The starting design is an antibody Fv that sits on a highly charged patch of loops, helices and strands on MutT, a NUDIX-family 8-oxo-dGTP pyrophosphatase from Cytophagales. All structures and binding effects here are predicted, and none is an experimental result.

Target sequence: MMEELIPKLKARLKSGLPGDVAHQKMTPRLINGNRVRMKNSQTPRKGAVLVLLYQDADRWHFPLIQRPSYEGVHSGQMALPGGRMEPEDQNLIDTALRETHEEIGVPAANVEVLGQLSEFMVTASNHLVLPVVGYSPHKPSFTPDPREVAEVIRAPLDQLLNKDHLKEKEIEASGGFRLHSPYFELNDKVVWGATAMMLSEFVHILEDLT

Starting design: VH: QVQLQESGPGLVKPSETLSLTCTVSGFTKDNAQNHWVRQAPGKGLEWLGVIRPGAKTRYNTPFTSRLTISVDTSKNQFSLKLSSVTAADTAVYYCARKEGGIPIHWGQGTLVTVSS VL: EIVLTQSPDFQSVTPKEKVTITCRASQSVDERLHWYQQKPDQSPKLLIKHATTLESGIPSRFSGSGSGTDFTLTINSLEAEDAATYYCQQYQALPETFGQGTKLEIK

Predicted structure:
């Protein structure tokens, strides 16, 4: 029963987090079956993303964004709202809230922060990303910034938790690499890569609550 | 097109409060960063502080006890107050507005002279 | 506080020559560095953003390079209108800081 989700989730996020154990469930691999992770010796850039929970008609959702189809590592992919830390941010929680406001128009004052997931290293871009978990007491109105967001989807939490929506396929990544990747199918969108790995940890946390 | 214009008294007496307003015209994001920068005559540029609506205002360390930066979103204005001024505070004061860590626009600057 | 040290402080140059200005940071600022041009009685004008990206409307004779602690502004084939003071600025950490400036004059 999800009627007490927010208090249970807030309490659970104060405990130990599964981290890489959950991330690995959604890790893409090269077609020949090997995982390739390149270690970057440079100090990583810091960033944050937001999993923003809200209810619509007694059903839990969170927003995902589709980046504009353009050149780049993340062109056209589904992502959580978020971005790189700016020096005026007080901490990475502030980064997640500021970027969410900028990208989809949800003011920080409308978000209750519940906690965070494990930091996630995106080795290809040398980013260390903090996933923040938040709650909006009211269904948010989204005003996407078209320079950064092609579409906002309202992903149903029940689809994320439904194993029938966990699939695998061949994906062509930047630079022409071919990957076998697990993915979440959320409102007919393919959610894979770093976003899916972070959401895999969120799924693990949510399954602990039942 | 976004434009910024500083306004306020050009002469301030020592020990008084310097007060400036930056008026923003044109379309802008409602969470952009609003900065103040100054330049003493013949000297380099000095960053004073930044305000983003909904976030804690940040000040350059030497000014934390004397400087207040504020925003009035209903008037599309942000303001600077610097208390207890001395001749060392004589400078051209600029406002600047940034999105994504780059200055999008600078004001024209206004000279404030601190003199008896 | 991150200190930015520019070199040279002053340079007198002949038109059409190549000019190189350096900016060294006391600690890494990644690519979070801007270059500005300032003419007398004017506000600073953004030339190069994010260390290497030419701002829209700026002539292609201007370029920026570097990352981390060592940065360079290059003016290929200097023109008379390029006589100005040039500043680097870091925005990696607060307080944001500027270099001390480099004044270019035409011989």
């Amino acid at each position: 029963m999800m009627e007490e989700l927010i208090p249970k989730l807030k309490a659970r996020l104060k405990s130990g987090l599964p981290g890489d154990v959950a991330h690995q469930k959604m890790t893409p691999r090269l077609i020949n079956g090997n995982r390739v992770r390149m270690k970057n010796s440079q100090t990583p850039r810091k960033g944050a993303v937001l999993v923003l929970l809200y209810q619509d008609a007694d059903r839990w959702h969170f927003p995902l964004i589709q980046r504009p189809s353009y050149e780049g590592v993340h062109s056209g992919q589904m992502a959580l709202p978020g971005g790189r830390m700016e020096p005026e941010d007080q901490n990475l929680i502030d980064t997640a809230l500021r970027e969410t406001h900028e990208e989809i128009g949800v003011p920080a004052a409308n978000v209750e922060v519940l906690g965070q997931l494990s930091e996630f290293m995106v080795t290809a871009s040398n980013h260390l990303v903090l996933p923040v978990v938040g709650y909006s007491p009211h269904k948010p109105s989204f005003t996407p910034d078209p320079r950064e967001v092609a579409e906002v989807i309202r992903a149903p939490l029940d689809q994320l938790l439904n194993k029938d929506h966990l699939k695998e396929k061949e994906i062509e990544a930047s630079g022409g690499f071919r990957l076998h990747s697990p993915y979440f199918e959320l409102n007919d969108k393919v959610v894979w890569g770093a976003t899916a790995m972070m959401l895999s940890e969120f799924v693990h946390i949510l399954e602990d609550l039942t | 097109q976004v434009q910024l214009q500083e306004s306020g008294p050009g002469l301030v007496k020592p020990s008084e409060t310097l007060s400036l307003t930056c008026t923003v015209s044109g379309f802008t994001k409602d969470n952009a960063q609003n900065h103040w920068v100054r330049q003493a005559p013949g000297k380099g540029l000095e960053w004073l502080g930044v305000i983003r609506p909904g976030a804690k205002t940040r000040y350059n360390t030497p000014f934390t006890s004397r400087l207040t930066i504020s925003v009035d979103t209903s008037k599309n204005q942000f303001s600077l107050k610097l208390s207890s001024v001395t001749a060392a505070d004589t400078a051209v004061y600029y406002c600047a507005r940034k999105e994504g860590g780059i200055p999008i626009h600078w004001g024209q600057g206004t000279l404030v002279t601190v003199s008896s | 506080e991150i200190v930015l040290t520019q070199s040279p402080d002053f340079q007198s140059v002949t038109p059409k020559e190549k000019v190189t200005i350096t900016c060294r940071a006391s600690q890494s600022v990644d690519e979070r560095l801007h270059w500005y041009q300032q003419k007398p009685d004017q506000s600073p004008k953004l030339l190069i953003k994010h260390a290497t990206t030419l701002e829209s409307g700026i002539p292609s004779r201007f370029s920026g390079s570097g990352s981390g602690t060592d940065f360079t502004l290059t003016i290929n084939s200097l023109e008379a209108e390029d006589a100005a003071t040039y500043y680097c600025q870091q925005y990696q950490a607060l307080p944001e800081t500027f270099g001390q400036g480099t004044k270019l004059e035409i011989k």

Numbering runs sequentially along each chain. Antibody residues are marked heavy or light, and unmarked ones belong to the target.

Light D30 and light E31 meet the target's basic R45/R84 pair, while light R32 and light L94 follow the stretch from R84 to E88. Heavy R52 pairs with D89 and D94, and heavy K29 reaches D145.

## Mutant 1: light 94

Q: What does light L94→I do?

A: It underperforms the starting design in silico. Leucine rests against P87 and E88, whereas the isoleucine mutant cannot be placed reliably. The two are the same size, so shape probably matters here.

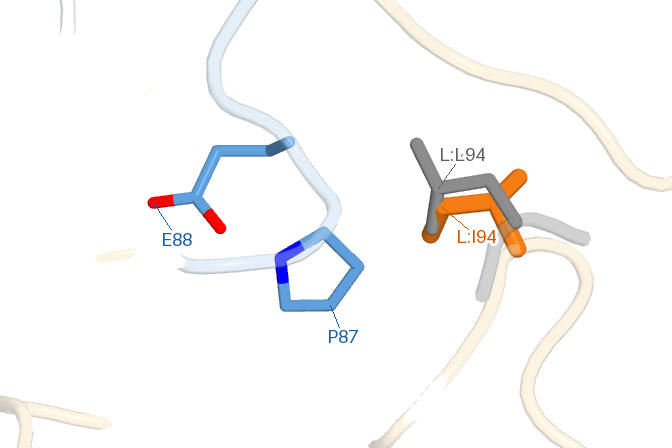
Light L94→I beside P87 and E88, with the old side chain gray, the new one orange and target residues blue. Dashes in these pictures mark polar contacts in a single prediction; the discussion ignores those that don't recur across predictions.

## Mutant 2: light 32

Q: What happens when light R32→E reverses a charge?

A: The mutant underperforms badly in silico, with no dependable pose. Arginine lies against R84, hydrogen-bonds to the M85 backbone and forms a salt bridge with E86. Glutamate cannot donate that hydrogen bond and may repel E86.

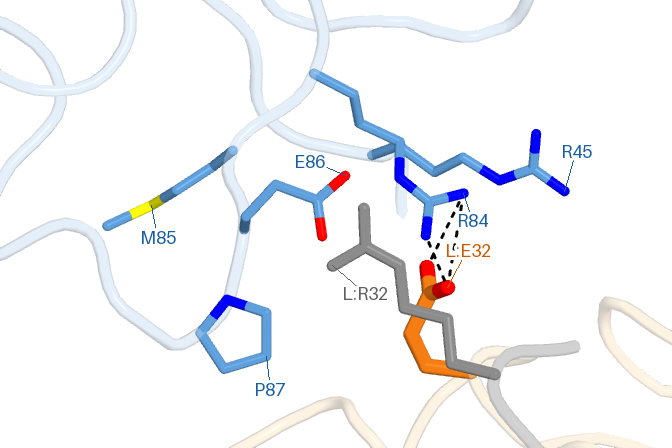
Light R32→E near R84, M85 and E86.

## Mutant 3: heavy 29 and 100

Q: How do heavy K29→D and heavy G100→Y fare together?

A: They underperform by a wide margin in silico. The lysine's salt bridge with D145 is unavailable to aspartate, and tyrosine adds bulk where glycine just grazes E86. Either could be responsible, and the mutant's placement is uncertain.

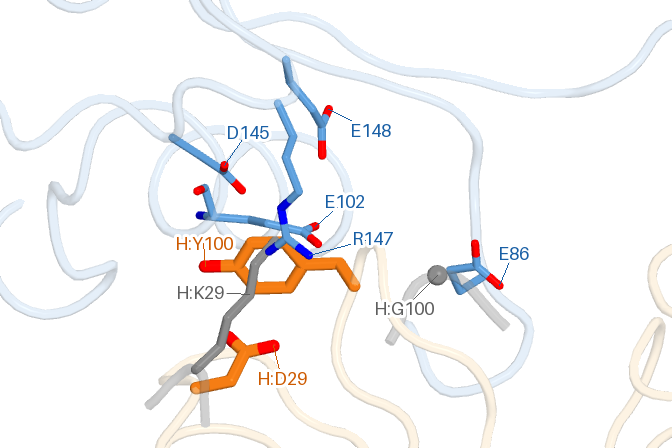
Heavy K29→D and heavy G100→Y overlaid on the earlier pose, with E86, D145 and R147.

## Mutant 4: heavy 29

Q: What about heavy K29→Y alone?

A: In silico, it greatly underperforms the current lead. No trustworthy pose emerges, but tyrosine, like aspartate, lacks the positive charge that pairs with D145, which may explain the loss.

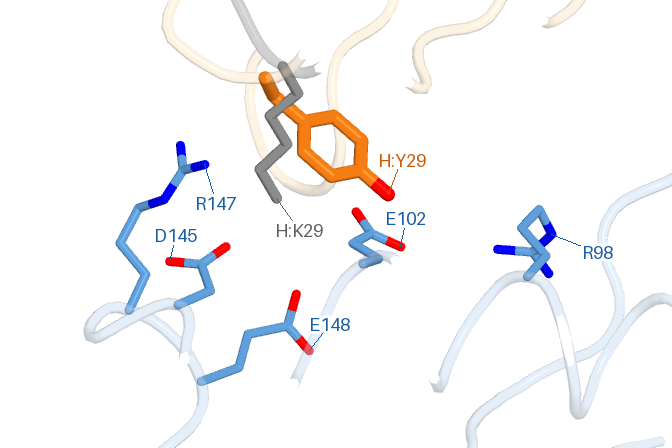
Heavy K29→Y overlaid on the earlier pose, near E102, D145 and R147.

## Mutant 5: heavy 50 and light 32

Q: What comes of two conservative swaps, heavy V50→I and light R32→K?

A: The pair underperforms sharply in silico, leaving the pose unresolved. The valine only brushes E88, while the arginine engages R84, M85 and E86. Lysine keeps the charge but lacks arginine's flat tip, a plausible cause that this pairing cannot isolate.

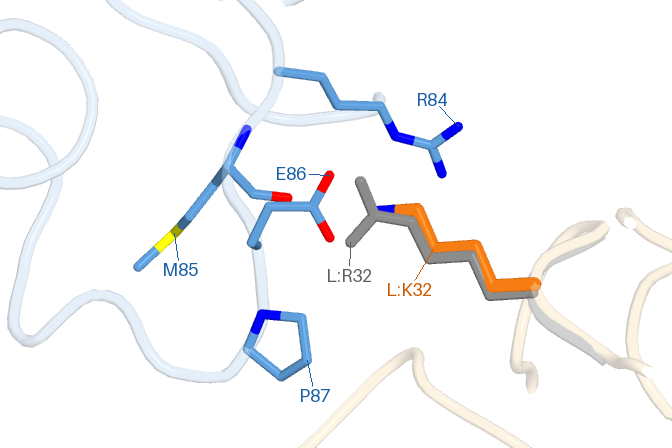
Light R32→K overlaid on the earlier pose, beside R84, M85 and E86.

## Mutant 6: light 32

Q: How does an aromatic ring do, with light R32→W?

A: It underperforms severely in silico and yields no reliable pose. Tryptophan could in principle stack on R84 as arginine does, but it cannot form the E86 salt bridge and may miss the M85 backbone.

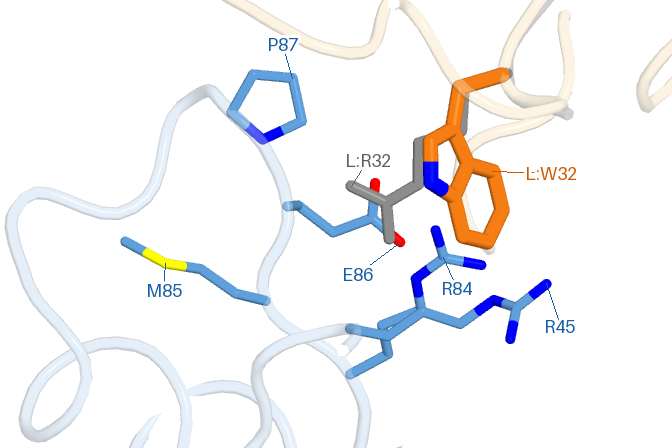
Light R32→W overlaid on the earlier pose, near R84, M85 and E86.

## Mutant 7: heavy 101

Q: What follows from heavy G101→K?

A: This mutant far outperforms the start in silico and becomes the current lead. Glycine has no lasting contact, whereas lysine forms salt bridges with E99 and E148 and lies against the latter. Neighboring heavy I102 also settles onto R147. The long, positive side chain seems to reach previously unused acidic surface.

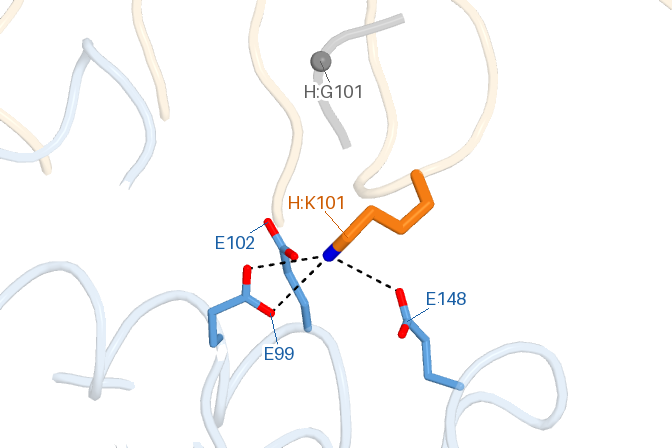
Heavy G101→K with E99, E102 and E148, the old binder overlaid on the new pose.

## Mutant 8: light 32

Q: In this new background, what does light R32→Y do?

A: It underperforms the current lead heavily in silico, and its pose is uncertain. Tyrosine offers a flat face without a charge, and the contacts with R84, M85 and E86 appear to call for both.

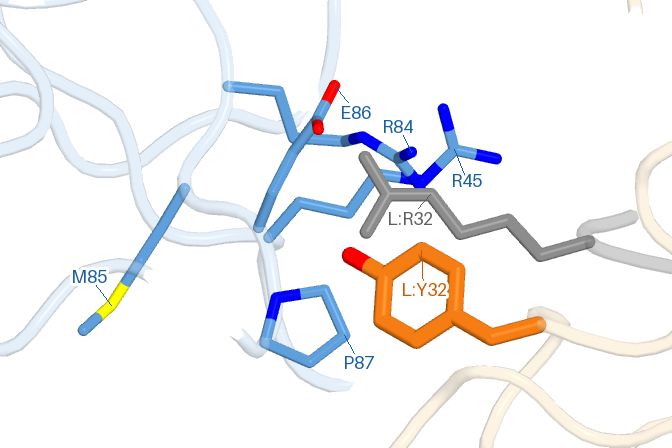
Light R32→Y beside R84, M85 and E86.

## Mutant 9: heavy 33

Q: How does heavy Q33→K fare?

A: It outperforms the current lead in silico and is carried forward. Glutamine touches and hydrogen-bonds to E88. Lysine stays against it and forms salt bridges with both E86 and E88, so a full charge seems to suit this acidic loop. Meanwhile, heavy R58 loses its hydrogen bond to the E88 backbone, and light E96 ends up near the like-charged E88.

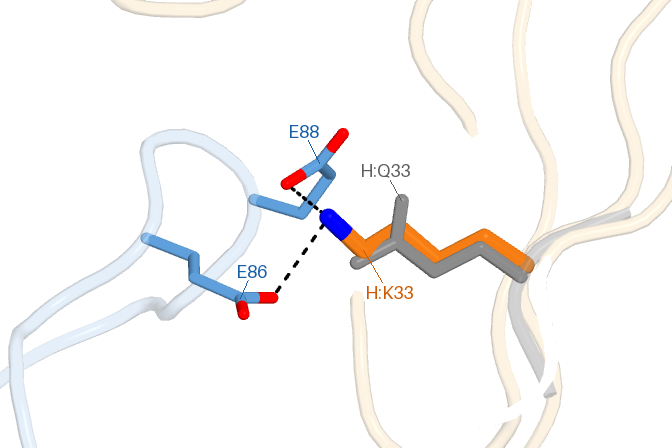
Heavy Q33→K with E86 and E88.

## Mutant 10: heavy 54 and 100

Q: What if two glycines gain side chains, through heavy G54→V and heavy G100→A?

A: The mutant underperforms in silico. Heavy 54 trades faint contact with Q90 and D94 for faint contact with A108. Heavy 100, which only skimmed E102, now rests on it and makes a backbone hydrogen bond to R147. However, heavy R52 shifts from R98 toward E88, heavy K33 nears the positive R98, and heavy K29 loses a hydrogen bond to the E102 backbone. These shifts may outweigh the gains.

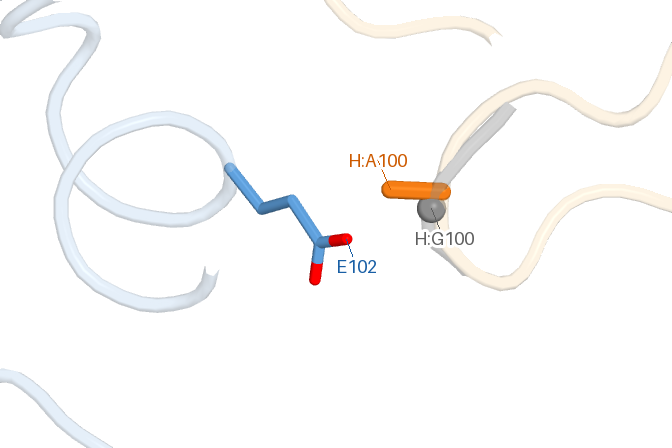
Heavy G100→A next to E102.

## Mutant 11: heavy 50 and 52

Q: What is the effect of heavy V50→S with heavy R52→K?

A: Together they underperform steeply in silico, without a dependable pose. The valine hardly reaches E88, but the arginine bridges D89 and D94 and leans on R98, making its loss the likelier cause.

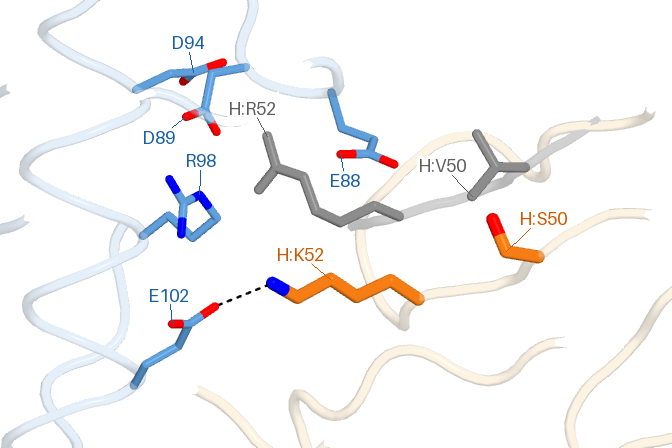
Heavy V50→S and heavy R52→K near E88, D89, D94 and R98.

## Mutant 12: heavy 52

Q: And heavy R52→K by itself?

A: It also underperforms greatly in silico, so this swap suffices for a large loss. The pose is again uncertain. Arginine's broad tip can span D89 and D94 while lying against R98, which lysine's single amino group probably cannot.

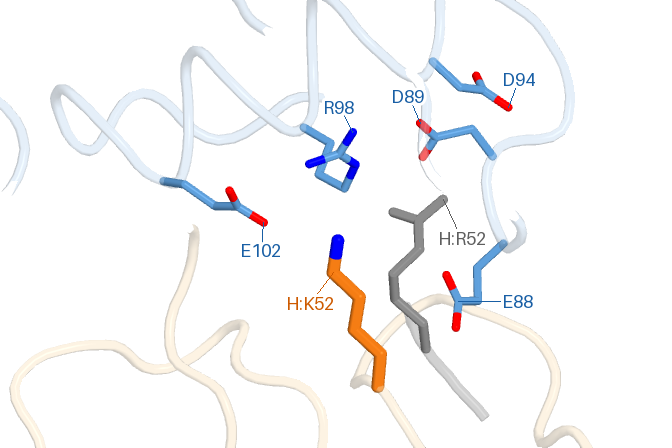
Heavy R52→K with D89, D94 and R98.

## Mutant 13: heavy 31 and 52

Q: How do heavy N31→Y and heavy R52→N combine?

A: In silico, the combination underperforms by a long way. Tyrosine extends a contact with H101 to R98 and E102, hydrogen-bonding to the latter. Asparagine at heavy 52 merely rests on E88, and losing the D89 and D94 salt bridges probably dominates.

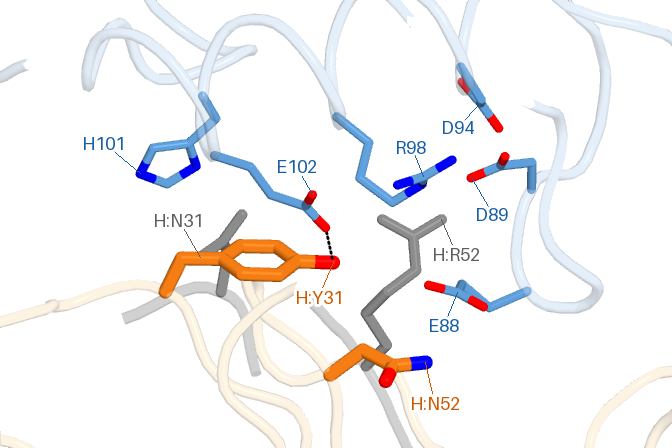
Heavy N31→Y and heavy R52→N among D89, D94, R98, H101 and E102.

## Mutant 14: light 92

Q: What does light Q92→L change?

A: The design underperforms the current lead in silico. Glutamine grazes R84 and P87, and leucine grazes only P87. Such faint contacts do not explain the result.

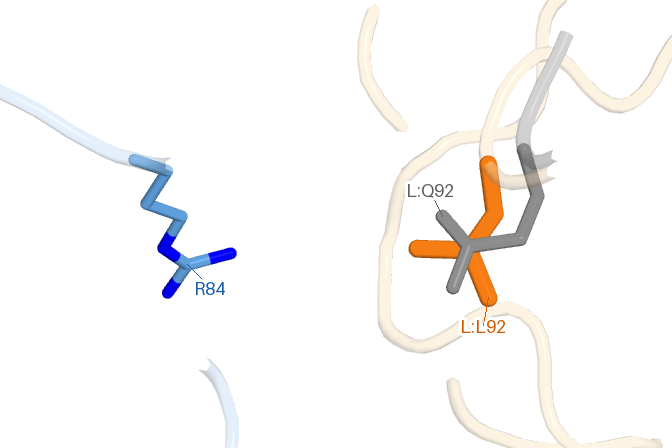
Light Q92→L near R84.

## Mutant 15: heavy 29 and 101

Q: What happens with heavy K29→N and heavy K101→H?

A: This pair strongly underperforms in silico. Heavy 29 gives up its D145 salt bridge and its hydrogen bond to the E102 backbone, gaining no steady partner. Heavy 101 leaves E148 to touch and hydrogen-bond to E86. Removing two positive charges from an acidic interface is a likely cause, though neither swap is isolated.

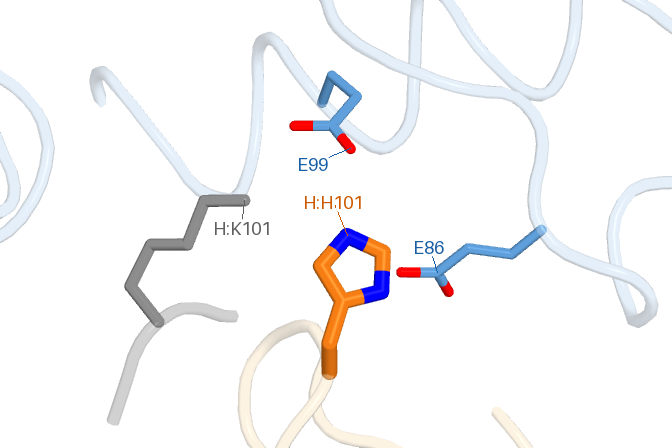
Heavy K101→H with E86 and E99, the old binder overlaid on the new pose.

## Mutant 16: heavy 31 and light 96

Q: How does heavy N31→Y fare alongside light E96→L?

A: The pair outperforms the current lead in silico, and both swaps stay. Tyrosine covers H101 and E102, where asparagine met only H101. Leucine makes no lasting target contact but removes a negative charge near E88. Either or both may help, even though heavy K29 loses its bonds to E102 and D145.

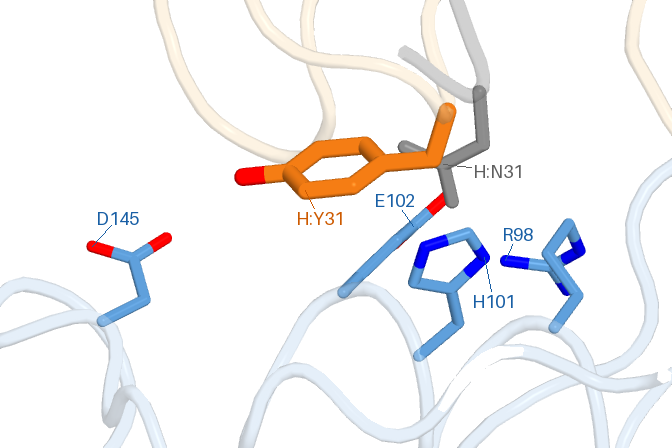
Heavy N31→Y near R98, H101, E102 and D145.

## The best design and what the target wants

Mutant 16 is the best overall, carrying heavy N31→Y, heavy Q33→K, heavy G101→K and light E96→L. It far outperforms the start in silico, and its interface is predicted with confidence.

Final design: VH: QVQLQESGPGLVKPSETLSLTCTVSGFTKDYAKNHWVRQAPGKGLEWLGVIRPGAKTRYNTPFTSRLTISVDTSKNQFSLKLSSVTAADTAVYYCARKEGKIPIHWGQGTLVTVSS VL: EIVLTQSPDFQSVTPKEKVTITCRASQSVDERLHWYQQKPDQSPKLLIKHATTLESGIPSRFSGSGSGTDFTLTINSLEAEDAATYYCQQYQALPLTFGQGTKLEIK

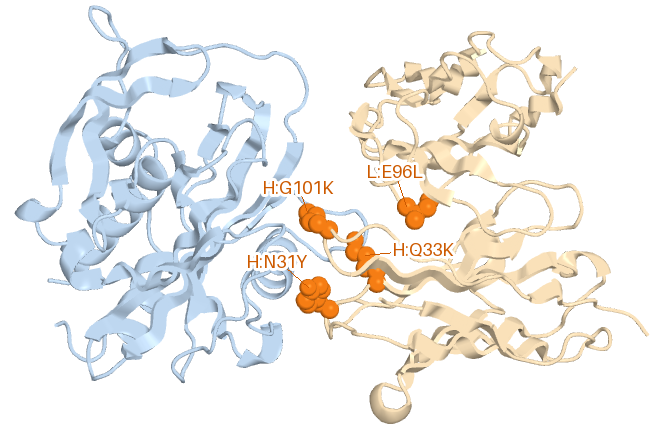
The final complex, with the target pale blue, the binder pale orange and side chains that differ from the start as orange spheres.

The predictions favor arginine at two anchors: heavy 52, spanning D89 and D94, and light 32, against R84 and the M85 backbone. Light R32 no longer bridges to E86 in the final model, and both arginines lie against target arginines, so shape probably matters alongside charge.

Around them, the models favor lysine at heavy 33 for E86 and E88, and at heavy 101 beside E148, although the latter's salt bridges do not persist. Acidic light 30 and light 31, never varied, complement R45 and R84. Leucine suits light 94 over P87 and E88, and tyrosine at heavy 31 is favored together with an uncharged leucine at light 96.

The predictions argue against replacing either anchor, even with lysine, against leucine at light 92, and against enlarging the glycines at heavy 54 and heavy 100 together. Every mutant lacking heavy K29 also fares far worse, though its contacts fade in the final design. Overall, they favor positive side chains facing the acidic surface, with both anchoring arginines left in place.